# An antibody Fv against aspartate 1-decarboxylase, substitution by substitution

The starting design was an antibody Fv that met bacterial aspartate 1-decarboxylase with all three heavy-chain CDR loops and two light-chain loops. All structures and binding effects described here came from computation, not measurement.

Target sequence: MLSVFLKAKLHHLTVTAAELNYQGSLTLDPDFMEMVGLRQFEKILVANLENGERFETYAIAGHRGSKVCCLNGATAHKGAVGDRVIVFSFCMLDEAEIESHQPRIAVFGDANAVIRRSPI

Starting design: VH: EVQLVQSGAEVKKPGESLKISCKGSGYTFTPQFIGWVRQMPGKGLEWMGMINPLFLNSYYSEKFKVQVTISADKSISTAYLQWSSLKASDTAMYYCARANVIGTGYLDYWGQGTLVTVSS VL: DIVMTQTPLSLSVTPGQPASISCRSSQSLIDSYGNKFLHWYLQKPGQSPQLLIYEISNRFSGVPDRFSGSGSGTDFTLKISRVEAEDVGVYYCMQTYELPLTFGQGTKVEIK

Predicted starting complex, target first:
């Protein structure tokens, strides 16, 4: 039996751009993705803290060090520059994998600075 | 259409201060970075640094880090390059350019250039 | 710093003939996500640089299809299938893989 568990979380990222003319996705700084093991084209759930929207899309790597978080295509209707979002990815675990599983989480503060990570 | 308009040519003496400007229009200013590129007479292009106008953090080439200050005022869509004490060796053409950080950071639109001449 | 080396530094071309410019980087400009960090610029006489090719092979808006880019890893090529008078100027490759951003030395293209 496989059960769905949290794999990765980017907590309180500030949206830096919203671009209707790009392919539907969320563009993220690869430094952020690597902190939590998130891969390009990985399916993600995004929750917008400012407007309550929740939506699914996929992650795209932007320019490293840019601190980018860009709502592309139709997702640009789901938020605005300055909104805080939470980005989740999930994995499927067999019973034997559950006890050793540790989701990777990064928490962001002002200007998309990382303020803590787990596991450390 | 995207435009970057720079301030006019400057003639200065060694030891004087200078602040030149780059005003963006035709796009949402704050998501993209503004970079500065120097071209000495008869020479190639040198990247000096760039700024994120949303978070106001700057990045510098080590060669220029103590020689210039890069700043921005997002309320008027303008980036600046500033010297506190010019040298004759600062005589060059200075370009601003928009760095597309949602993509891979390429400099897609360029200003017309500002010629700075520093002579005794 | 990533060193960008262009060859040749100067090129004289008969109108209507092809031209080829090489750019070599001191390290790979393709990351583990498959993103490509090599771009080409043209500076026409008396003008600002302009983007021609981004991410190795994509023509920027308004760039004629006689311009093409190719390459992988550390070796990159810009080709002009038929050089026209308006193509004269200095061509630069540039990397955006890491800071500081760096340009090649430039290749001056002239009509003979």
């Amino acid at each position: 039996m496989l059960s769905v568990f949290l794999k990765a979380k980017l907590h309180h990222l500030t949206v830096t751009a919203a671009e209707l003319n790009y392919q539907g996705s969320l563009t993220l700084d690869p430094d952020f993705m690597e902190m939590v093991g998130l891969r390009q084209f990985e399916k993600i759930l995004v929750a917008n803290l400012e407007n309550g929207e929740r939506f699914e899309t996929y992650a795209i790597a932007g320019h490293r060090g840019s601190k980018v978080c860009c709502l592309n295509g139709a997702t640009a209707h789901k938020g605005a520059v300055g909104d805080r979002v939470i980005v989740f990815s999930f994995c499927m675990l067999d019973e034997a994998e559950i006890e050793s599983h540790q989701p990777r989480i990064a928490v962001f503060g002002d200007a998309n600075a990382v303020i803590r990570r787990s596991p450390i | 259409e995207v435009q970057l308009v720079q301030s006019g040519a400057e003639v200065k003496k060694p030891g004087e201060s200078l602040k030149i400007s780059c005003k963006g229009s035709g796009y949402t200013f704050t998501p993209q970075f503004i970079g500065w590129v120097r071209q000495m007479p008869g020479k190639g292009l040198e990247w000096m640094g760039m700024i994120n106008p949303l978070f106001l953090n700057s990045y510098y080439s080590e060669k220029f880090k103590v020689q210039v200050t890069i700043s921005a005022d997002k309320s008027i869509s303008t980036a600046y390059l500033q010297w506190s004490s010019l040298k004759a060796s600062d005589t060059a053409m200075y370009y601003c350019a928009r760095a597309n950080v949602i993509g891979t950071g390429y400099l897609d639109y360029w200003g017309q250039g500002t010629l700075v001449t520093v002579s005794s | 710093d990533i060193v960008m080396t262009q060859t040749p530094l100067s090129l004289s071309v008969t109108p209507g003939q092809p031209a080829s410019i090489s750019c070599r980087s001191s390290q790979s400009l393709i990351d583990s996500y498959g993103n490509k960090f090599l771009h080409w610029y043209l500076q026409k006489p008396g003008q600002s640089p302009q983007l021609l090719i981004y991410e190795i092979s994509n023509r920027f808006s308004g760039v004629p299809d006689r311009f093409s880019g190719s390459g992988s890893g550390t070796d990159f090529t810009l080709k002009i299938s038929r050089v026209e008078a308006e193509d004269v100027g200095v061509y630069y490759c540039m990397q955006t893989y890491e800071l500081p951003l760096t340009f090649g030395q430039g290749t001056k293209v002239e009509i003979k």

Numbering runs sequentially along each chain, not by an antibody scheme. Binder residues are labelled heavy or light, and unlabelled numbered residues are the target's.

Much of the interface gathered around target His63, which hydrogen-bonded to the backbones of heavy Val101, heavy Gly103, heavy Thr104 and light Thr96, and lay against light Phe37. Heavy Ile102 nestled among Glu19, Tyr22, Thr27 and Cys70. Heavy Leu54 and heavy Phe55 covered the area around Thr16, while light Tyr33 rested on a patch that included Pro30, Met33 and Gln40.

Each design was compared with the parent sequence, meaning the best one up to that point.

## CDR-H1 and CDR-H2

Heavy P31S, placed in the starting sequence, seemed favorable to predicted binding and was kept. Serine touched Ala17 just as proline had. Elsewhere, light Tyr33 gained a hydrogen bond to Glu34 and lost contact with Met33. Removing the proline ring may have let the loop settle differently, but the local contacts did not explain the gain.

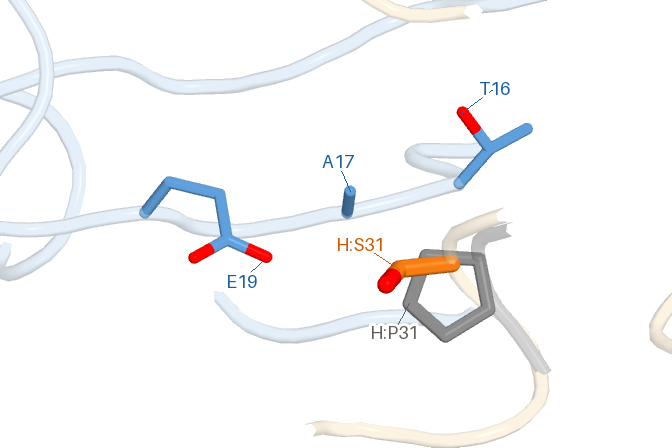
Heavy P31S near Thr16, Ala17 and Glu19, with the old side chain gray, the new one orange and target residues blue. The close-ups each come from a single predicted structure, whose polar contacts are dashed; the description keeps to bonds found in a majority of the models.

Modelled engagement of the target by the heavy N57E variant intensified, making it the parent sequence. Asparagine had no stable partner, whereas glutamate formed a salt bridge with Lys67. Pairing opposite charges apparently outweighed the loss of a hydrogen bond from heavy Tyr59 to the Gly65 backbone.

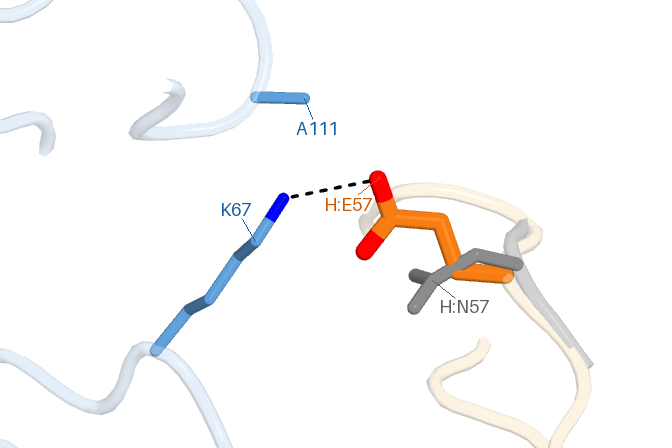
Heavy N57E with target Lys67 and Ala111.

## CDR-H3 and the first loop of each chain

For heavy V101H + light Y33W, the computed call was worse, and the pair was dropped. Histidine kept valine's contacts and added a hydrogen bond to His63. Tryptophan reached Met33 but gave up tyrosine's hydrogen bond to Glu34 and its backbone bond to Gln40. Those polar losses were a plausible cause, although neither substitution was tested alone.

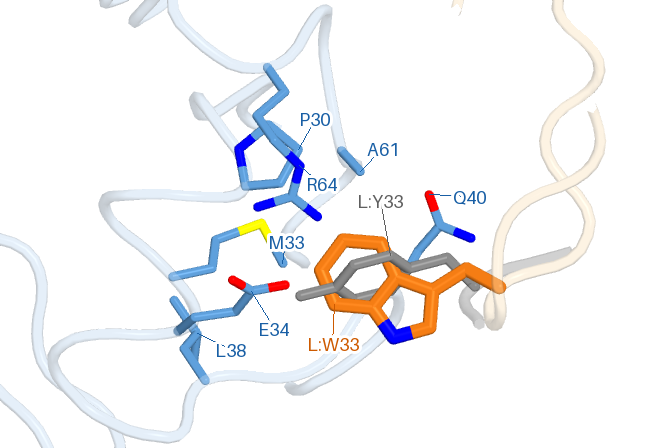
Light Y33W among target Pro30, Met33, Glu34, Gln40 and Ala61.

Heavy S31V + heavy V101L appeared unfavorable to predicted binding, so the parent sequence stood. The new valine still touched Ala17. Leucine retained Ser66 but lost both the packing and the backbone hydrogen bond with His63, and heavy Gly103 lost its bond there too. The cost could have come from a shifted CDR-H3, the missing serine hydroxyl, or both.

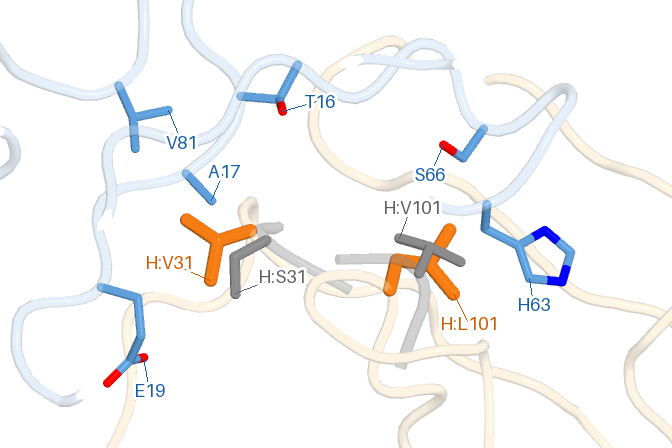
Heavy S31V + heavy V101L with target Thr16, Ala17, His63 and Ser66.

## The Lys67 patch

Predicted engagement by the heavy E57W variant waned sharply, and glutamate stayed. Tryptophan offered a bulky, uncharged ring where a carboxylate had paired with Lys67. No reliable pose emerged, so blaming the lost charge or the added bulk remained an inference.

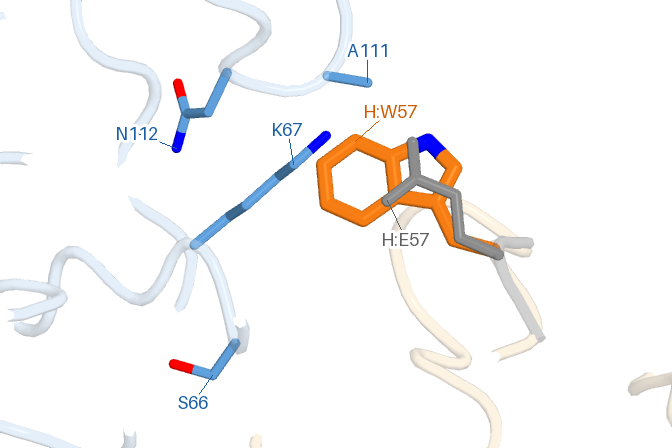
Heavy E57W with target Ser66, Lys67, Ala111 and Asn112.

Heavy F55N + heavy G105Y drew a computed call of far worse and was discarded. This design also could not be placed with confidence. In the parent sequence, heavy Phe55 had lain across Thr16, Lys67, Ala111 and Asn112, while heavy Gly105 in CDR-H3 only grazed His63. Either removing a well-packed ring or forcing one into glycine's place could have done the damage.

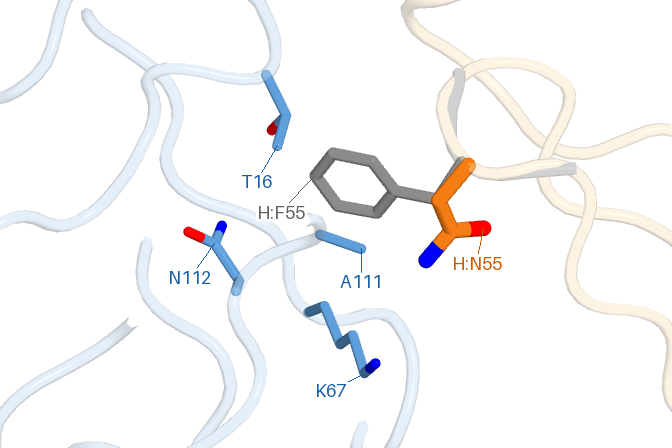
Heavy F55N, laid onto the parent sequence's pose, with target Thr16, Lys67, Ala111 and Asn112.

## The CDR-H3 glycines

In the model, heavy G103Q seemed to favor binding, and it was carried forward. Glutamine preserved glycine's backbone hydrogen bond with His63, and the only added contact was elsewhere, between heavy Phe55 and Thr14. Glycine is unusually flexible, so replacing it may have steadied the loop, an effect that contacts alone could not establish.

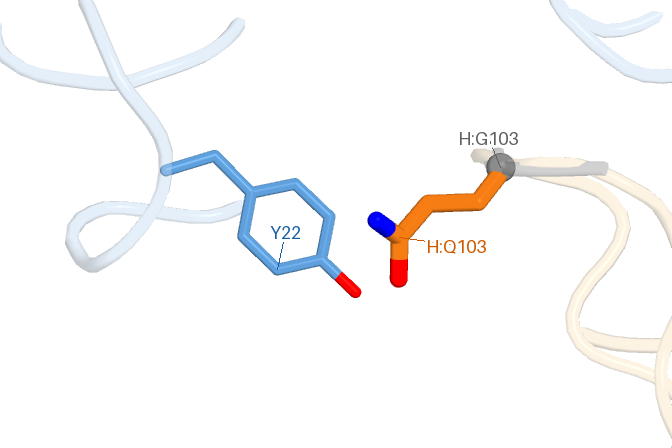
Heavy G103Q beside target Tyr22.

With heavy G105I, computed engagement waned, and glycine was retained. Isoleucine pressed against His63, but heavy Val101 lost its hold on that residue and heavy Phe33 left Ser66. New contacts, including a hydrogen bond from heavy Gln32 to Glu19, did not compensate. The branched side chain probably made room for itself at its neighbors' expense.

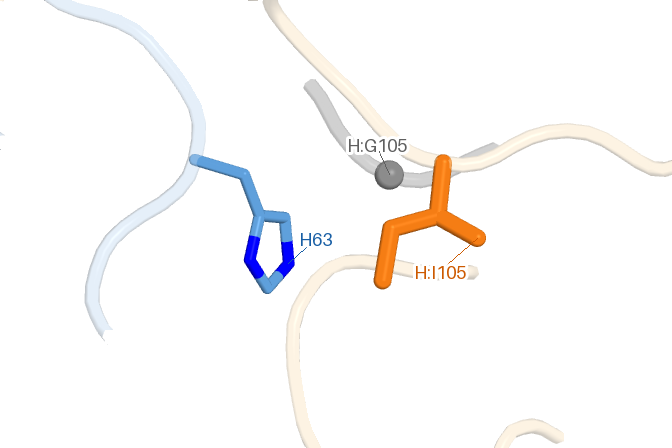
Heavy G105I beside target His63.

## Around Thr16 and His63

The predicted call on heavy L54H was no real difference, leaving the parent sequence in place. In CDR-H2, histidine kept leucine's contact with Thr16 but not with Val81. Heavy Phe55 slipped off Thr14, while heavy Asn52 gained a hydrogen bond to the Ser66 backbone. The exchange of packing for a polar contact may have roughly balanced.

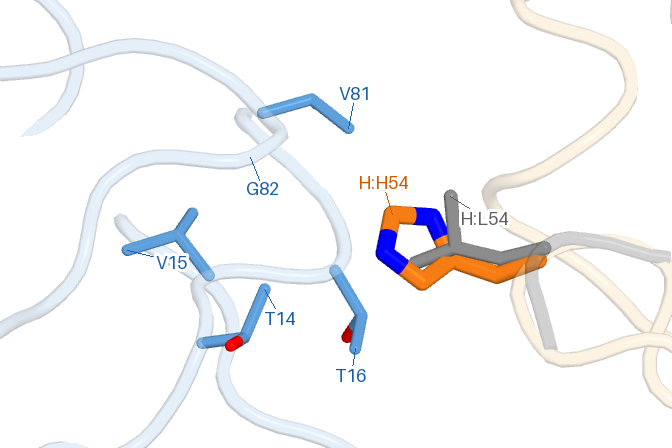
Heavy L54H with target Thr14, Thr16 and Val81.

Heavy G105P looked strongly unfavorable to modelled binding and was rejected. Like isoleucine, proline leaned on His63, which glycine had scarcely reached. Heavy Val101 lost its backbone hydrogen bond and its contacts with both His63 and Ser66. Taken together, the substitutions at heavy position 105 suggested that the loop needed glycine's small size or backbone freedom there.

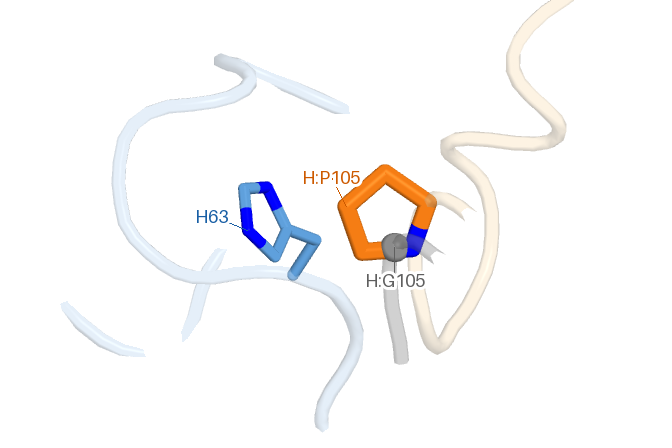
Heavy G105P beside target His63.

Predicted engagement by the heavy V101F variant persisted about unchanged, and valine stayed. Phenylalanine still covered His63 and Ser66, but both it and heavy Gln103 lacked the earlier backbone bonds to His63. New hydrogen bonds from heavy Gln103 to Tyr22 and from light Asn35 to the Ala61 backbone may have made up the difference. Losing bonds to His63 was therefore not always enough to lower a design's standing.

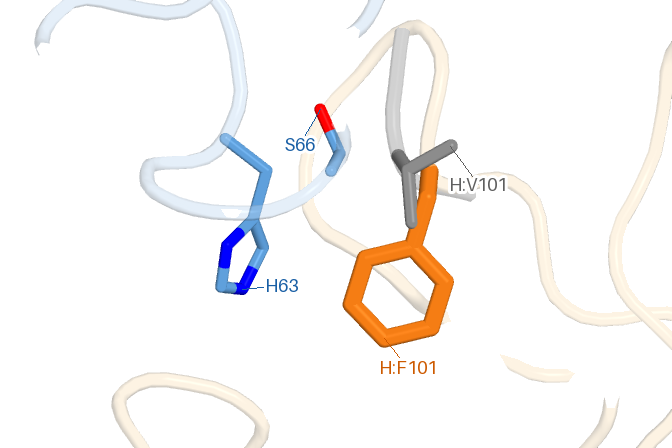
Heavy V101F with target His63 and Ser66.

## The surface at Glu19 and Tyr22

For heavy T30V + heavy Q32Y, the computed call was better, and both entered the parent sequence. Heavy Gln32 had only brushed Tyr22, whereas the new tyrosine lay against Glu19 and hydrogen-bonded to it, a natural role for a ring bearing a hydroxyl. Heavy Ser31 also gained a bond to the Thr16 backbone. Heavy position 30 merely traded a glancing contact with Thr16 for one with Val81. Tyrosine looked the likelier contributor, but no design separated the two.

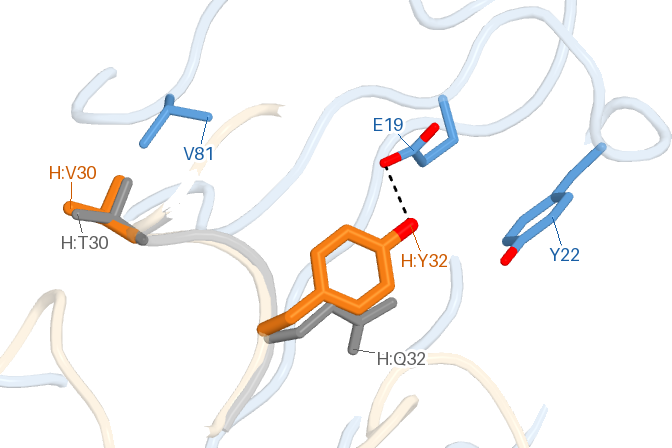
Heavy T30V + heavy Q32Y with target Glu19, Tyr22 and Val81.

Heavy Q103N seemed inconsequential for predicted binding and was not adopted. The shorter amide left the hydrogen bond to His63 intact, as expected for a bond made through the backbone.

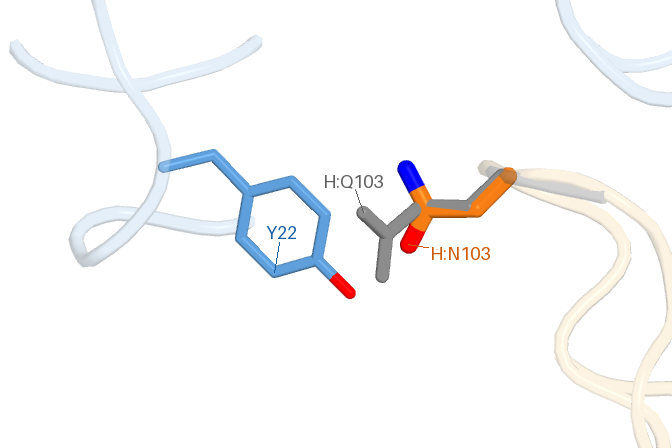
Heavy Q103N beside target Tyr22.

Modelled engagement by the heavy Q103R variant held about level, so glutamine remained. Arginine made the same backbone bond and added no contact. That three different side chains fared alike suggested that the earlier gain came from replacing glycine itself.

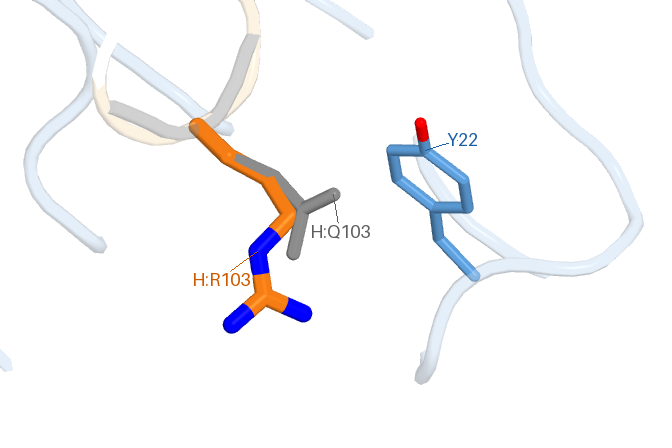
Heavy Q103R beside target Tyr22.

## The whole interface

The best design carried heavy T30V + P31S + Q32Y + N57E + G103Q and an unchanged light chain. It was predicted to bind far better than the start, with a confidently modelled interface.

Best design: VH: EVQLVQSGAEVKKPGESLKISCKGSGYTFVSYFIGWVRQMPGKGLEWMGMINPLFLESYYSEKFKVQVTISADKSISTAYLQWSSLKASDTAMYYCARANVIQTGYLDYWGQGTLVTVSS VL: DIVMTQTPLSLSVTPGQPASISCRSSQSLIDSYGNKFLHWYLQKPGQSPQLLIYEISNRFSGVPDRFSGSGSGTDFTLKISRVEAEDVGVYYCMQTYELPLTFGQGTKVEIK

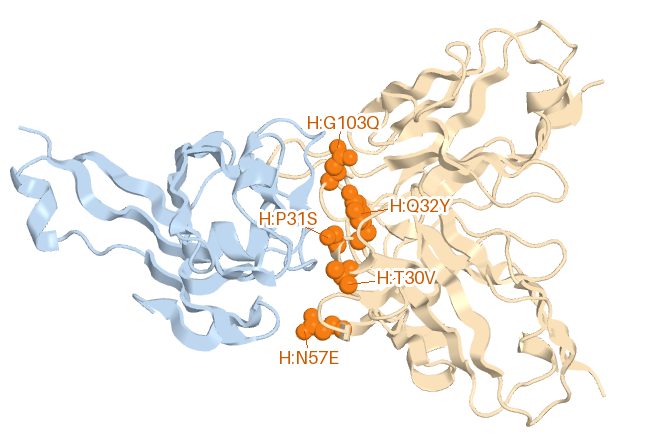
The whole complex, with the target pale blue, the binder pale orange and side chains that differ from the start as orange spheres.

The predictions favored a binder that surrounded His63 with CDR-H3 backbone hydrogen bonds, supported by light Phe37 and light Thr96. Within that loop, they preferred glycine at heavy 105, accepted glutamine, asparagine or arginine at heavy 103, and allowed valine or phenylalanine at heavy 101. Heavy Ile102, heavy Phe55 and light Tyr33 supplied broad packing, although the first was never varied and the others changed only in pairs.

Around this core, the predictions favored an acidic side chain at heavy 57 facing Lys67, serine over proline at heavy 31, and tyrosine at heavy 32 facing Glu19, tested together with valine at heavy 30. Heavy 54 tolerated leucine or histidine. The clearest things to avoid were a large uncharged ring at heavy 57 and bulk or proline at heavy 105.